# Tuning an antibody Fv against a bacterial phosphatidylinositol kinase

The target was a bacterial phosphatidylinositol kinase, or possibly one domain of it: MNRRGKVYYQEALAGHVGQREDGGYVFAYRPEYLAQPAARAVSLTLPLRPEAYESPVLFPFFSGLLAEGNLKELQCRLHRIDPDDDFTRLLKTTRHDVIGAVTVEEEAA

The starting Fv, numbered sequentially along each chain: VH: QVQLVQSGSEVKKPGASVTVSCKASGYTGTNLVSHWVRQAPGQGLEWIGWILVYTGSTNYGQKFEDRVSMTRETSISTAYMELRSLRSDDTAVYYCLTWQTYGRYYREYWGQGTLVTVSS VL: DIQMTQSPSTLSASVGDRVTITCRASQTVGSQVAWYQQKPGKAPNILIYKASTLANGVPARFSGGGSGTEFTLTISGLQPDDFATYYCQQYKEGPRTFGQGTKVEIK

Here is the predicted structure of the unmutated complex.
């Protein structure tokens, strides 16, 4: 079963973030998003391009979406998440609780 | 400045094919899209499809899926749109277009248009 | 493909008038709608994207509204330069599809 997140820029599905079998991470923009007028990169560190991004650790931009302090503790308790499991936190807690243009929603298997 | 220059006008017979080229100059991004739109004389705009020039990924409108092919030549930043099995109602001006975003700034660039005339 | 239906097909108006053009999508497109202006013999120019965001250099008398399946383009205080044909266009699903157009004519 593949764990992936749908990455939205405002209302548009921009791309997908996922974890590889080796524990590394992949982010790729959708071709349809790259073809949209006025498409925006989700981050200055992830410019629009058709090639996937790969990283051995969760991309800093996505880590930066995660809550800190009391909200982190509340979210992890409510969702029964290991507070050190940043990828599960990204998939479960950044759908509606994020300030900014980018949200992440877990993709159903 | 991005500039799109298209190939010249064409006159074709029914059943033939036409290929229109669109060369982008001045583009500096990592993702060059080429959209294709046509307009029959006195009629509205009709979207044909798009190609991502640097990868060759395409998406076509349902009306054109069986008859259109888009390709590219990445080294010269050029997209090609081929329309096959031409009919008289394919007579139109064919446009390519792209855009570029700079921070909050957004600009579209349209080619000059290519008249394709299909007649016996 | 998603169908876009504009109304009216033709609109007669005078300088200074407020005019509204409506566009309806056959299924939801969220806010992923653009509006274009086209003058005879010329390529179209984008006016609005994301349903309500003005493109660079577009006068403030143009405004867009709506979401989902119903969209409007409004010109407040029509100017002589605004007599043209206007098209809505959805870009939620590729390729983009246009409405049939609305010609704004001088009364």
């Amino acid at each position: 079963m593949n764990r992936r997140g749908k990455v939205y820029y405002q209302e548009a599905l921009a791309g997908h973030v996922g974890q590889r079998e080796d524990g590394g991470y992949v982010f790729a923009y959708r071709p349809e998003y790259l073809a949209q007028p006025a498409a925006r990169a989700v981050s200055l560190t992830l410019p629009l391009r058709p090639e996937a991004y790969e990283s051995p650790v969760l991309f800093p931009f996505f880590s930066g979406l995660l809550a800190e302090g009391n909200l982190k503790e509340l979210q992890c308790r409510l969702h029964r998440i290991d507070p050190d499991d940043d990828f599960t936190r990204l998939l479960k807690t950044t759908r509606h609780d994020v300030i900014g243009a980018v949200t992440v929603e877990e993709e159903a298997a | 400045q991005v500039q799109l220059v298209q190939s010249g006008s064409e006159v074709k017979k029914p059943g033939a094919s036409v290929t229109v080229s669109c060369k982008a100059s001045g583009y500096t991004g990592t993702n060059l899209v080429s959209h294709w739109v046509r307009q029959a004389p006195g009629q509205g705009l009709e979207w044909i499809g798009w190609i991502l020039v640097y990868t060759g990924s395409t998406n076509y409108g349902q009306k054109f899926e069986d008859r259109v092919s888009m390709t590219r030549e990445t080294s010269i930043s050029t997209a090609y749109m081929e329309l096959r099995s031409l009919r008289s109602d394919d007579t139109a001006v064919y446009y390519c277009l792209t855009w570029q975003t700079y921070g909050r700034y957004y600009r579209e660039y349209w080619g000059q248009g290519t008249l394709v005339t299909v007649s016996s | 493909d998603i169908q876009m239906t504009q109304s009216p097909s033709t609109l007669s108006a005078s300088v200074g008038d407020r005019v509204t053009i409506t566009c309806r999508a056959s299924q939801t497109v969220g806010s992923q709608v653009a509006w274009y202006q086209q003058k005879p013999g010329k390529a179209p120019n984008i006016l609005i994207y994301k349903a309500s965001t003005l493109a660079n250099g577009v006068p403030a008398r143009f405004s867009g509204g709506g979401s989902g399946t119903e969209f409007t383009l409004t010109i407040s205080g029509l100017q002589p330069d605004d007599f043209a044909t206007y098209y809505c266009q959805q870009y939620k699903e590729g390729p983009r599809t246009f409405g049939q157009g609305t010609k704004v004519e001088i009364k």

All structures and binding effects here were computed rather than measured, and they may be mistaken.

## Step 1: Light-chain Y49Q

The framework replacement Y49Q weakened predicted binding to the target. Light-chain Tyr49 had rested against the target's Ala38, and with glutamine there, the complex could not be modelled with confidence. A flexible amide may have covered that small methyl group less well than a flat ring did.

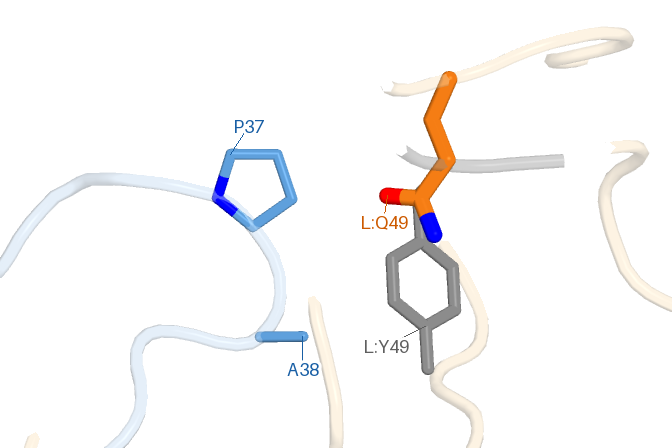
Light-chain Y49Q, with the old side chain in gray, the new one in orange, and target residues Pro37 and Ala38 in blue. In every panel, a dashed line is a polar contact in that particular model; the description keeps to bonds found in a majority of the models.

## Step 2: Heavy-chain Y106V

When Y106V was introduced into CDR-H3 of the starting design, predicted binding declined. Heavy-chain Tyr106 had lain across Pro37 and Ala38 in a target loop, whereas the valine variant had no reliable placement. Valine is hydrophobic too, but it probably lacked the reach to cover this patch.

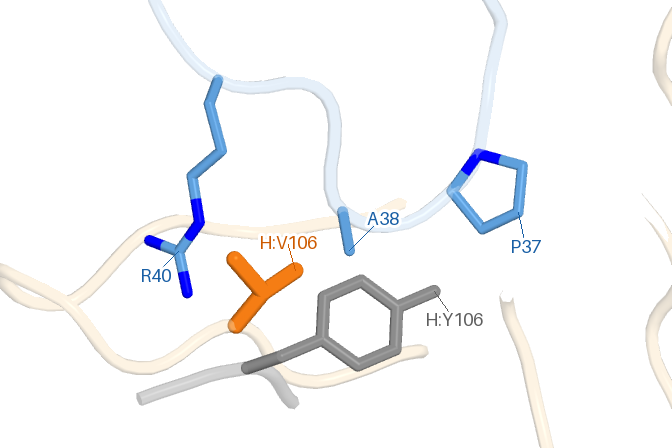
Heavy-chain Y106V with target residues Pro37, Ala38 and Arg40.

## Step 3: Light-chain K50R/E93D

In the K50R/E93D variant, the modelled interaction with the target was strengthened. In CDR-L3, Glu93 had made no lasting contact, while the shorter Asp93 formed a salt bridge with the target's Arg30. In CDR-L2, Lys50 had grazed target Gln10, and Arg50 also brushed Ala38 and Arg40.

Heavy-chain Trp99 and light-chain Gln32 both lost hydrogen bonds to target Gln36. The salt bridge plausibly outweighed those losses, although neither replacement was tested alone. The pair was carried forward as the best design so far.

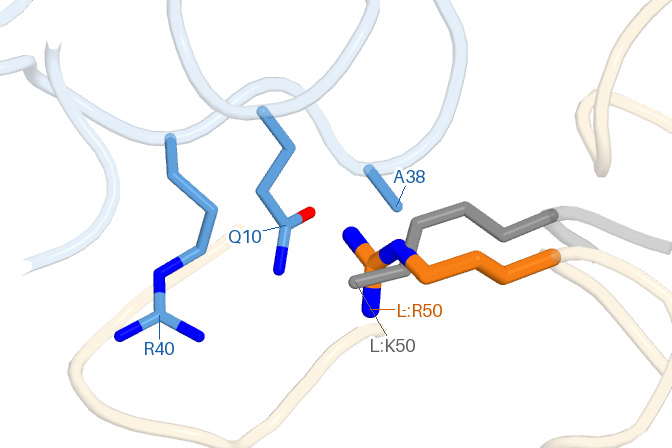
Light-chain K50R with target residues Gln10, Ala38 and Arg40.

## Step 4: Heavy-chain N31G

N31G, in CDR-H1, sharply weakened predicted binding. Heavy-chain Asn31 had nestled against the target's Leu34 and hydrogen-bonded to its backbone. With glycine, no dependable binding arrangement emerged. Removing the side chain presumably cost those contacts and may also have loosened the antibody loop.

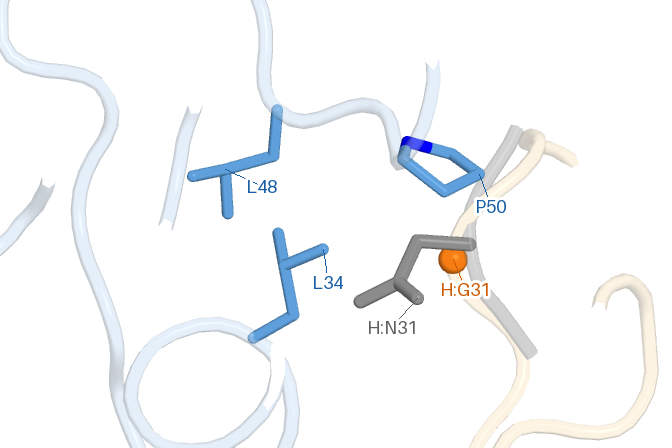
Heavy-chain N31G with target residues Leu34, Leu48 and Pro50.

## Step 5: Heavy-chain W99H

When W99H was introduced into CDR-H3 of the best design so far, computed binding held about steady. Like tryptophan, histidine sat against the target's Ala35, Gln36 and Pro37, and it added a hydrogen bond to the Ala35 backbone. The smaller, more polar ring seemed a fair substitute, but it brought no clear gain, and Trp99 stayed.

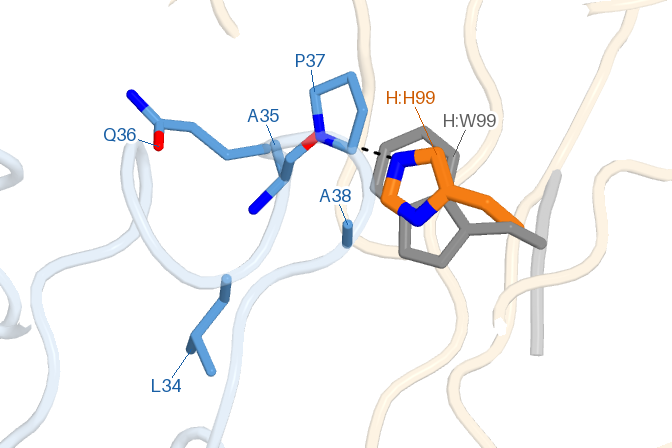
Heavy-chain W99H with the target stretch from Leu34 to Ala38.

## Step 6: Heavy-chain L52V

In the L52V variant, the predicted interaction was greatly weakened. Leu52, in CDR-H2, had fitted against Pro31, Leu34 and Ala35 on a target helix, and the variant could not be positioned convincingly. Valine is shorter and branches closer to the backbone, so it probably failed to reach this nonpolar face.

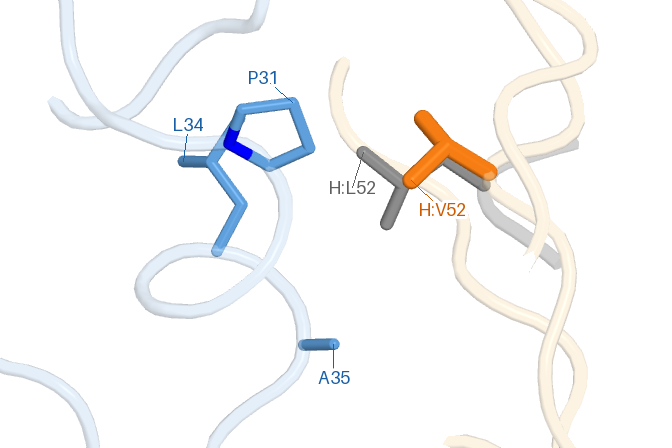
Heavy-chain L52V with target residues Pro31, Leu34 and Ala35.

## Step 7: Light-chain R96L

R96L, in CDR-L3, strengthened predicted binding. Light-chain Arg96 had hydrogen-bonded to the backbone of target Ala35. Leucine instead settled against target Pro37, and heavy-chain Trp99 regained its bond to the target's Gln36 backbone. A nonpolar side chain likely suited the proline ring better than a charged group, which is costly to remove from water. Leu96 joined the best design so far.

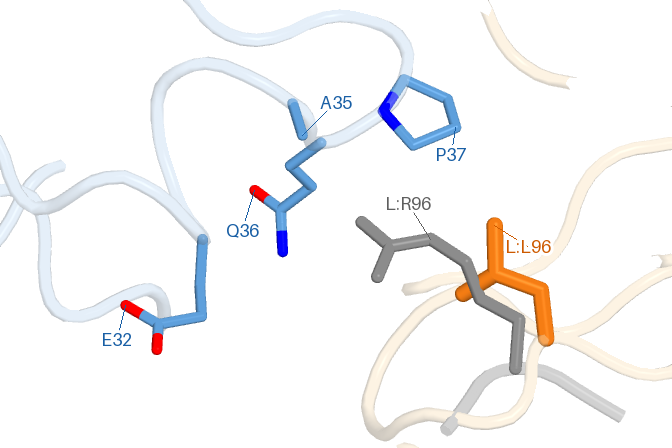
Light-chain R96L with target residues Glu32, Ala35, Gln36 and Pro37.

## Step 8: Heavy-chain L52S/light-chain S31Y

When L52S/S31Y was introduced, modelled binding declined. Heavy-chain Ser52 gave up leucine's hold on target Pro31, Leu34 and Ala35, and nearby heavy-chain Trp50 lost contact with target Glu32. In CDR-L1, Ser31 had bonded through its backbone to target Glu11, whereas Tyr31 leaned against that residue.

A new backbone hydrogen bond from heavy-chain Arg104 to target Arg40 did not make up the difference. Shortening Leu52 was a likely cause, given step 6, though the tyrosine's share remained unknown.

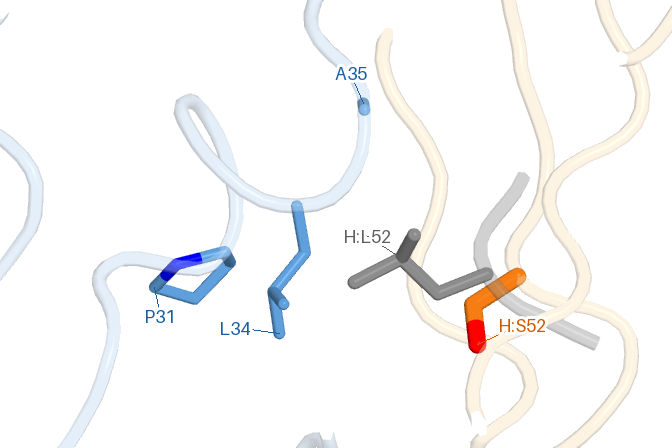
Heavy-chain L52S with target residues Pro31, Leu34 and Ala35.

## Step 9: Heavy-chain T30E/G103T

In the T30E/G103T variant, the computed interaction was severely weakened. Thr30, in CDR-H1, had hydrogen-bonded to the backbone of target Leu48, while Glu30 put a negative charge near the target's Glu51. In CDR-H3, Gly103 had made a backbone hydrogen bond to target Arg40, and Thr103 kept no consistent contact.

Light-chain Lys92 gained a backbone bond to target Gln36 as light-chain Tyr91 lost contact with it. Charge repulsion and the lost bonds could both have hurt, but the two replacements could not be judged separately.

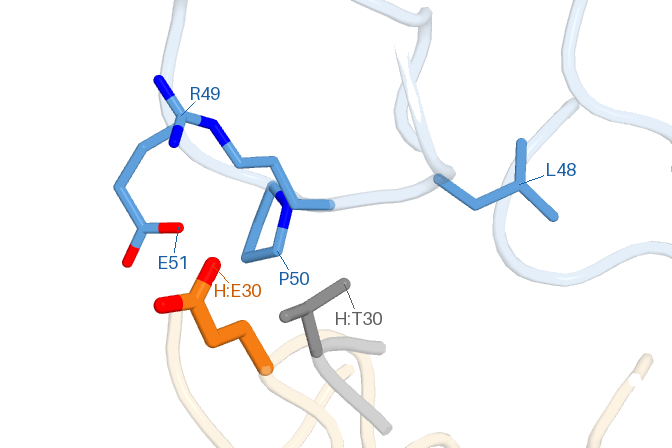
Heavy-chain T30E with target residues Leu48, Arg49, Pro50 and Glu51.

## Step 10: Heavy-chain W99T

W99T weakened predicted binding. Heavy-chain Trp99 had covered target Ala35, Gln36 and Pro37 and bonded to the Gln36 backbone, and threonine maintained none of this. Light-chain Arg50 gained contact with target Ala38 and Arg40, and light-chain Lys92 gained a backbone bond to Gln36, without rescuing the design. Alongside the tolerated histidine, this suggested that position 99 needed a ring's broad surface.

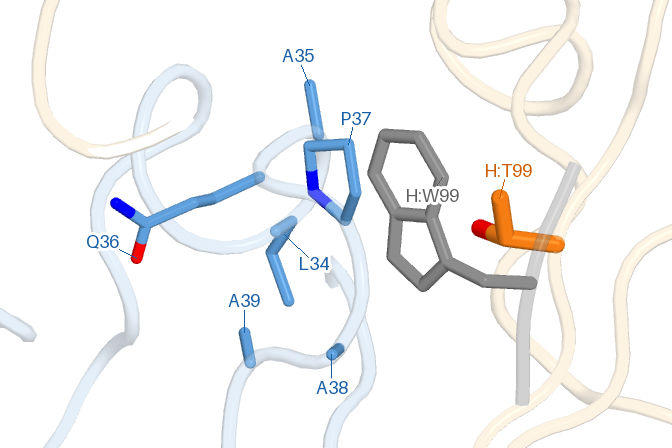
Heavy-chain W99T with the target stretch from Leu34 to Ala39.

## Step 11: Light-chain Q32N

When Q32N was introduced into CDR-L1, predicted binding stayed roughly level. Gln32 had lain against target Glu11, while the shorter asparagine only skimmed target Gln36. Hydrogen bonds from heavy-chain Trp99 to Gln36 and from light-chain Ser31 to Glu11 also disappeared. These contacts apparently mattered little, but with nothing gained, Gln32 remained.

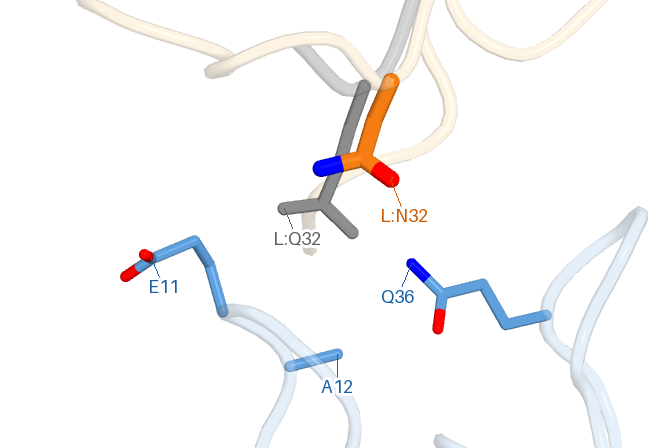
Light-chain Q32N with target residues Glu11, Ala12 and Gln36.

## Step 12: Heavy-chain H35F

In the H35F variant, the predicted interaction was much weaker. His35, in CDR-H1, had hydrogen-bonded to the backbone of target Ala35, and phenylalanine yielded no trustworthy model of the complex. Its ring is bulkier and has no nitrogen to donate that bond, and either difference could have been responsible.

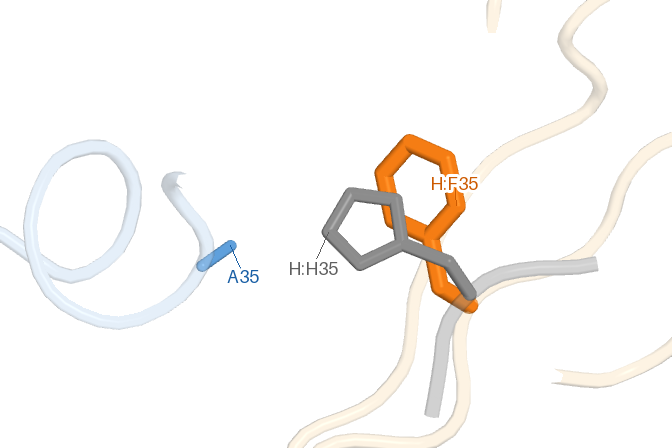
Heavy-chain H35F with target residue Ala35.

## Step 13: Light-chain P95K

P95K, in CDR-L3, strengthened computed binding. Neither proline nor lysine made a persistent contact with the target, and heavy-chain Trp99 lost its bond to the target's Gln36 backbone, so the contacts did not explain the gain. Removing a rigid proline might have let the loop settle differently. Lys95 was carried into the best design so far.

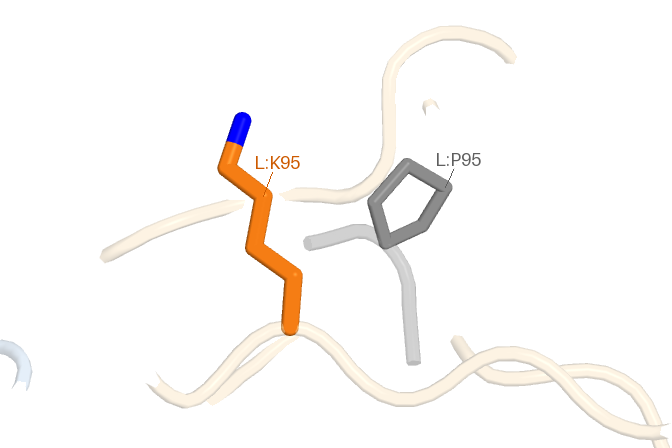
Light-chain P95K, with no target residue near enough to be drawn.

## Step 14: Heavy-chain W99H/Y102E

When W99H/Y102E was introduced into CDR-H3, modelled binding held about steady. His99 kept tryptophan's contact with target Pro37 but exchanged its close fit against Ala35 and Gln36 for a hydrogen bond to the Ala35 backbone. Heavy-chain position 102 had no regular target partner as either tyrosine or glutamate. The result echoed step 5, and the pair was not kept.

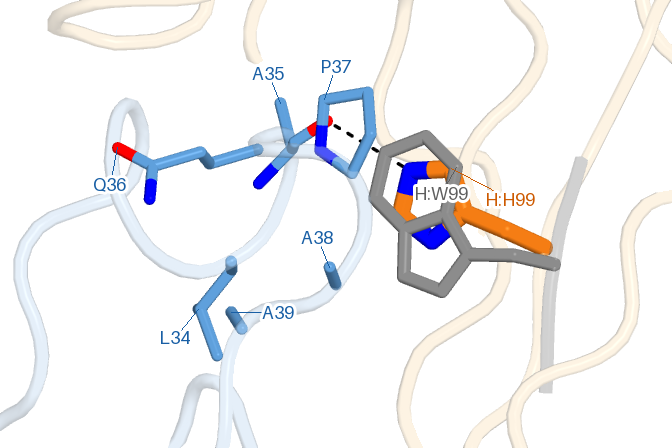
Heavy-chain W99H with the target stretch from Leu34 to Ala39.

## Step 15: Heavy-chain N31T/light-chain Y49R

In the N31T/Y49R variant, the predicted interaction was largely preserved. Heavy-chain Thr31 lost asparagine's hydrogen bond to target Leu34 but still touched it, and also reached Leu48 and Arg49. Light-chain Arg49 gave up tyrosine's contact with target Ala38 and brought a positive charge near target Arg40.

Elsewhere, heavy-chain Thr30 and light-chain Ser31 lost hydrogen bonds to target Leu48 and Glu11, respectively, and heavy-chain Leu52 parted from target Ala35. Threonine's wider contact may have offset these costs, though neither replacement was isolated. Neither was kept.

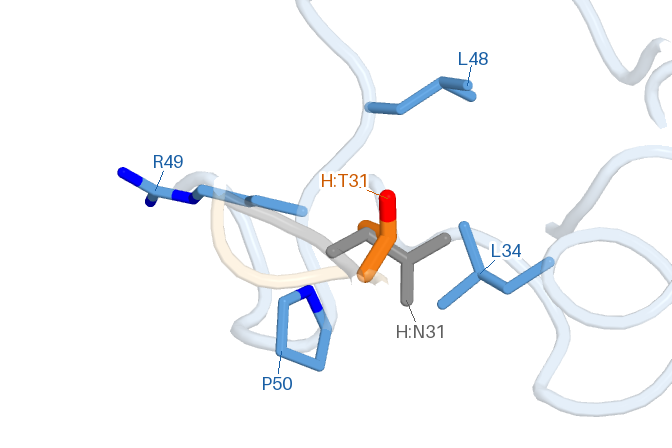
Heavy-chain N31T with target residues Leu34, Leu48, Arg49 and Pro50.

## The resulting design

The best design overall carried light-chain K50R/E93D/P95K/R96L and the original heavy chain: VH: QVQLVQSGSEVKKPGASVTVSCKASGYTGTNLVSHWVRQAPGQGLEWIGWILVYTGSTNYGQKFEDRVSMTRETSISTAYMELRSLRSDDTAVYYCLTWQTYGRYYREYWGQGTLVTVSS VL: DIQMTQSPSTLSASVGDRVTITCRASQTVGSQVAWYQQKPGKAPNILIYRASTLANGVPARFSGGGSGTEFTLTISGLQPDDFATYYCQQYKDGKLTFGQGTKVEIK

Its predicted binding was far better than that of the starting Fv, and its interface was modelled with moderate confidence.

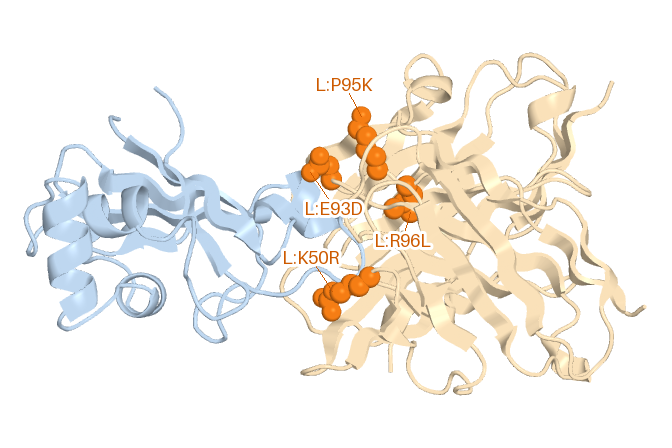
The final complex, with the target in pale blue, the binder in pale orange, and side chains that differ from the start as orange spheres.

## What this target wanted from a binder

The predictions favored nonpolar and aromatic cover over the target's Pro31 to Ala38 stretch. On the heavy chain, that meant leucine at 52, tyrosine at 106 and a ring, tryptophan or histidine, at 99. On the light chain, it meant leucine at 96 and tyrosine over glutamine at 49.

They also favored heavy-chain His35, which bonded to the target backbone, and a side chain at heavy-chain 31 able to reach target Leu34. Light-chain Asp93, facing target Arg30, helped as a pair with Arg50, and light-chain Lys95 helped for unclear reasons.

The predictions argued against small side chains at heavy-chain 52, 99 and 106, glycine at 31 and phenylalanine at 35. They also disfavored heavy-chain T30E/G103T, a pair that placed an acid beside the target's Glu51.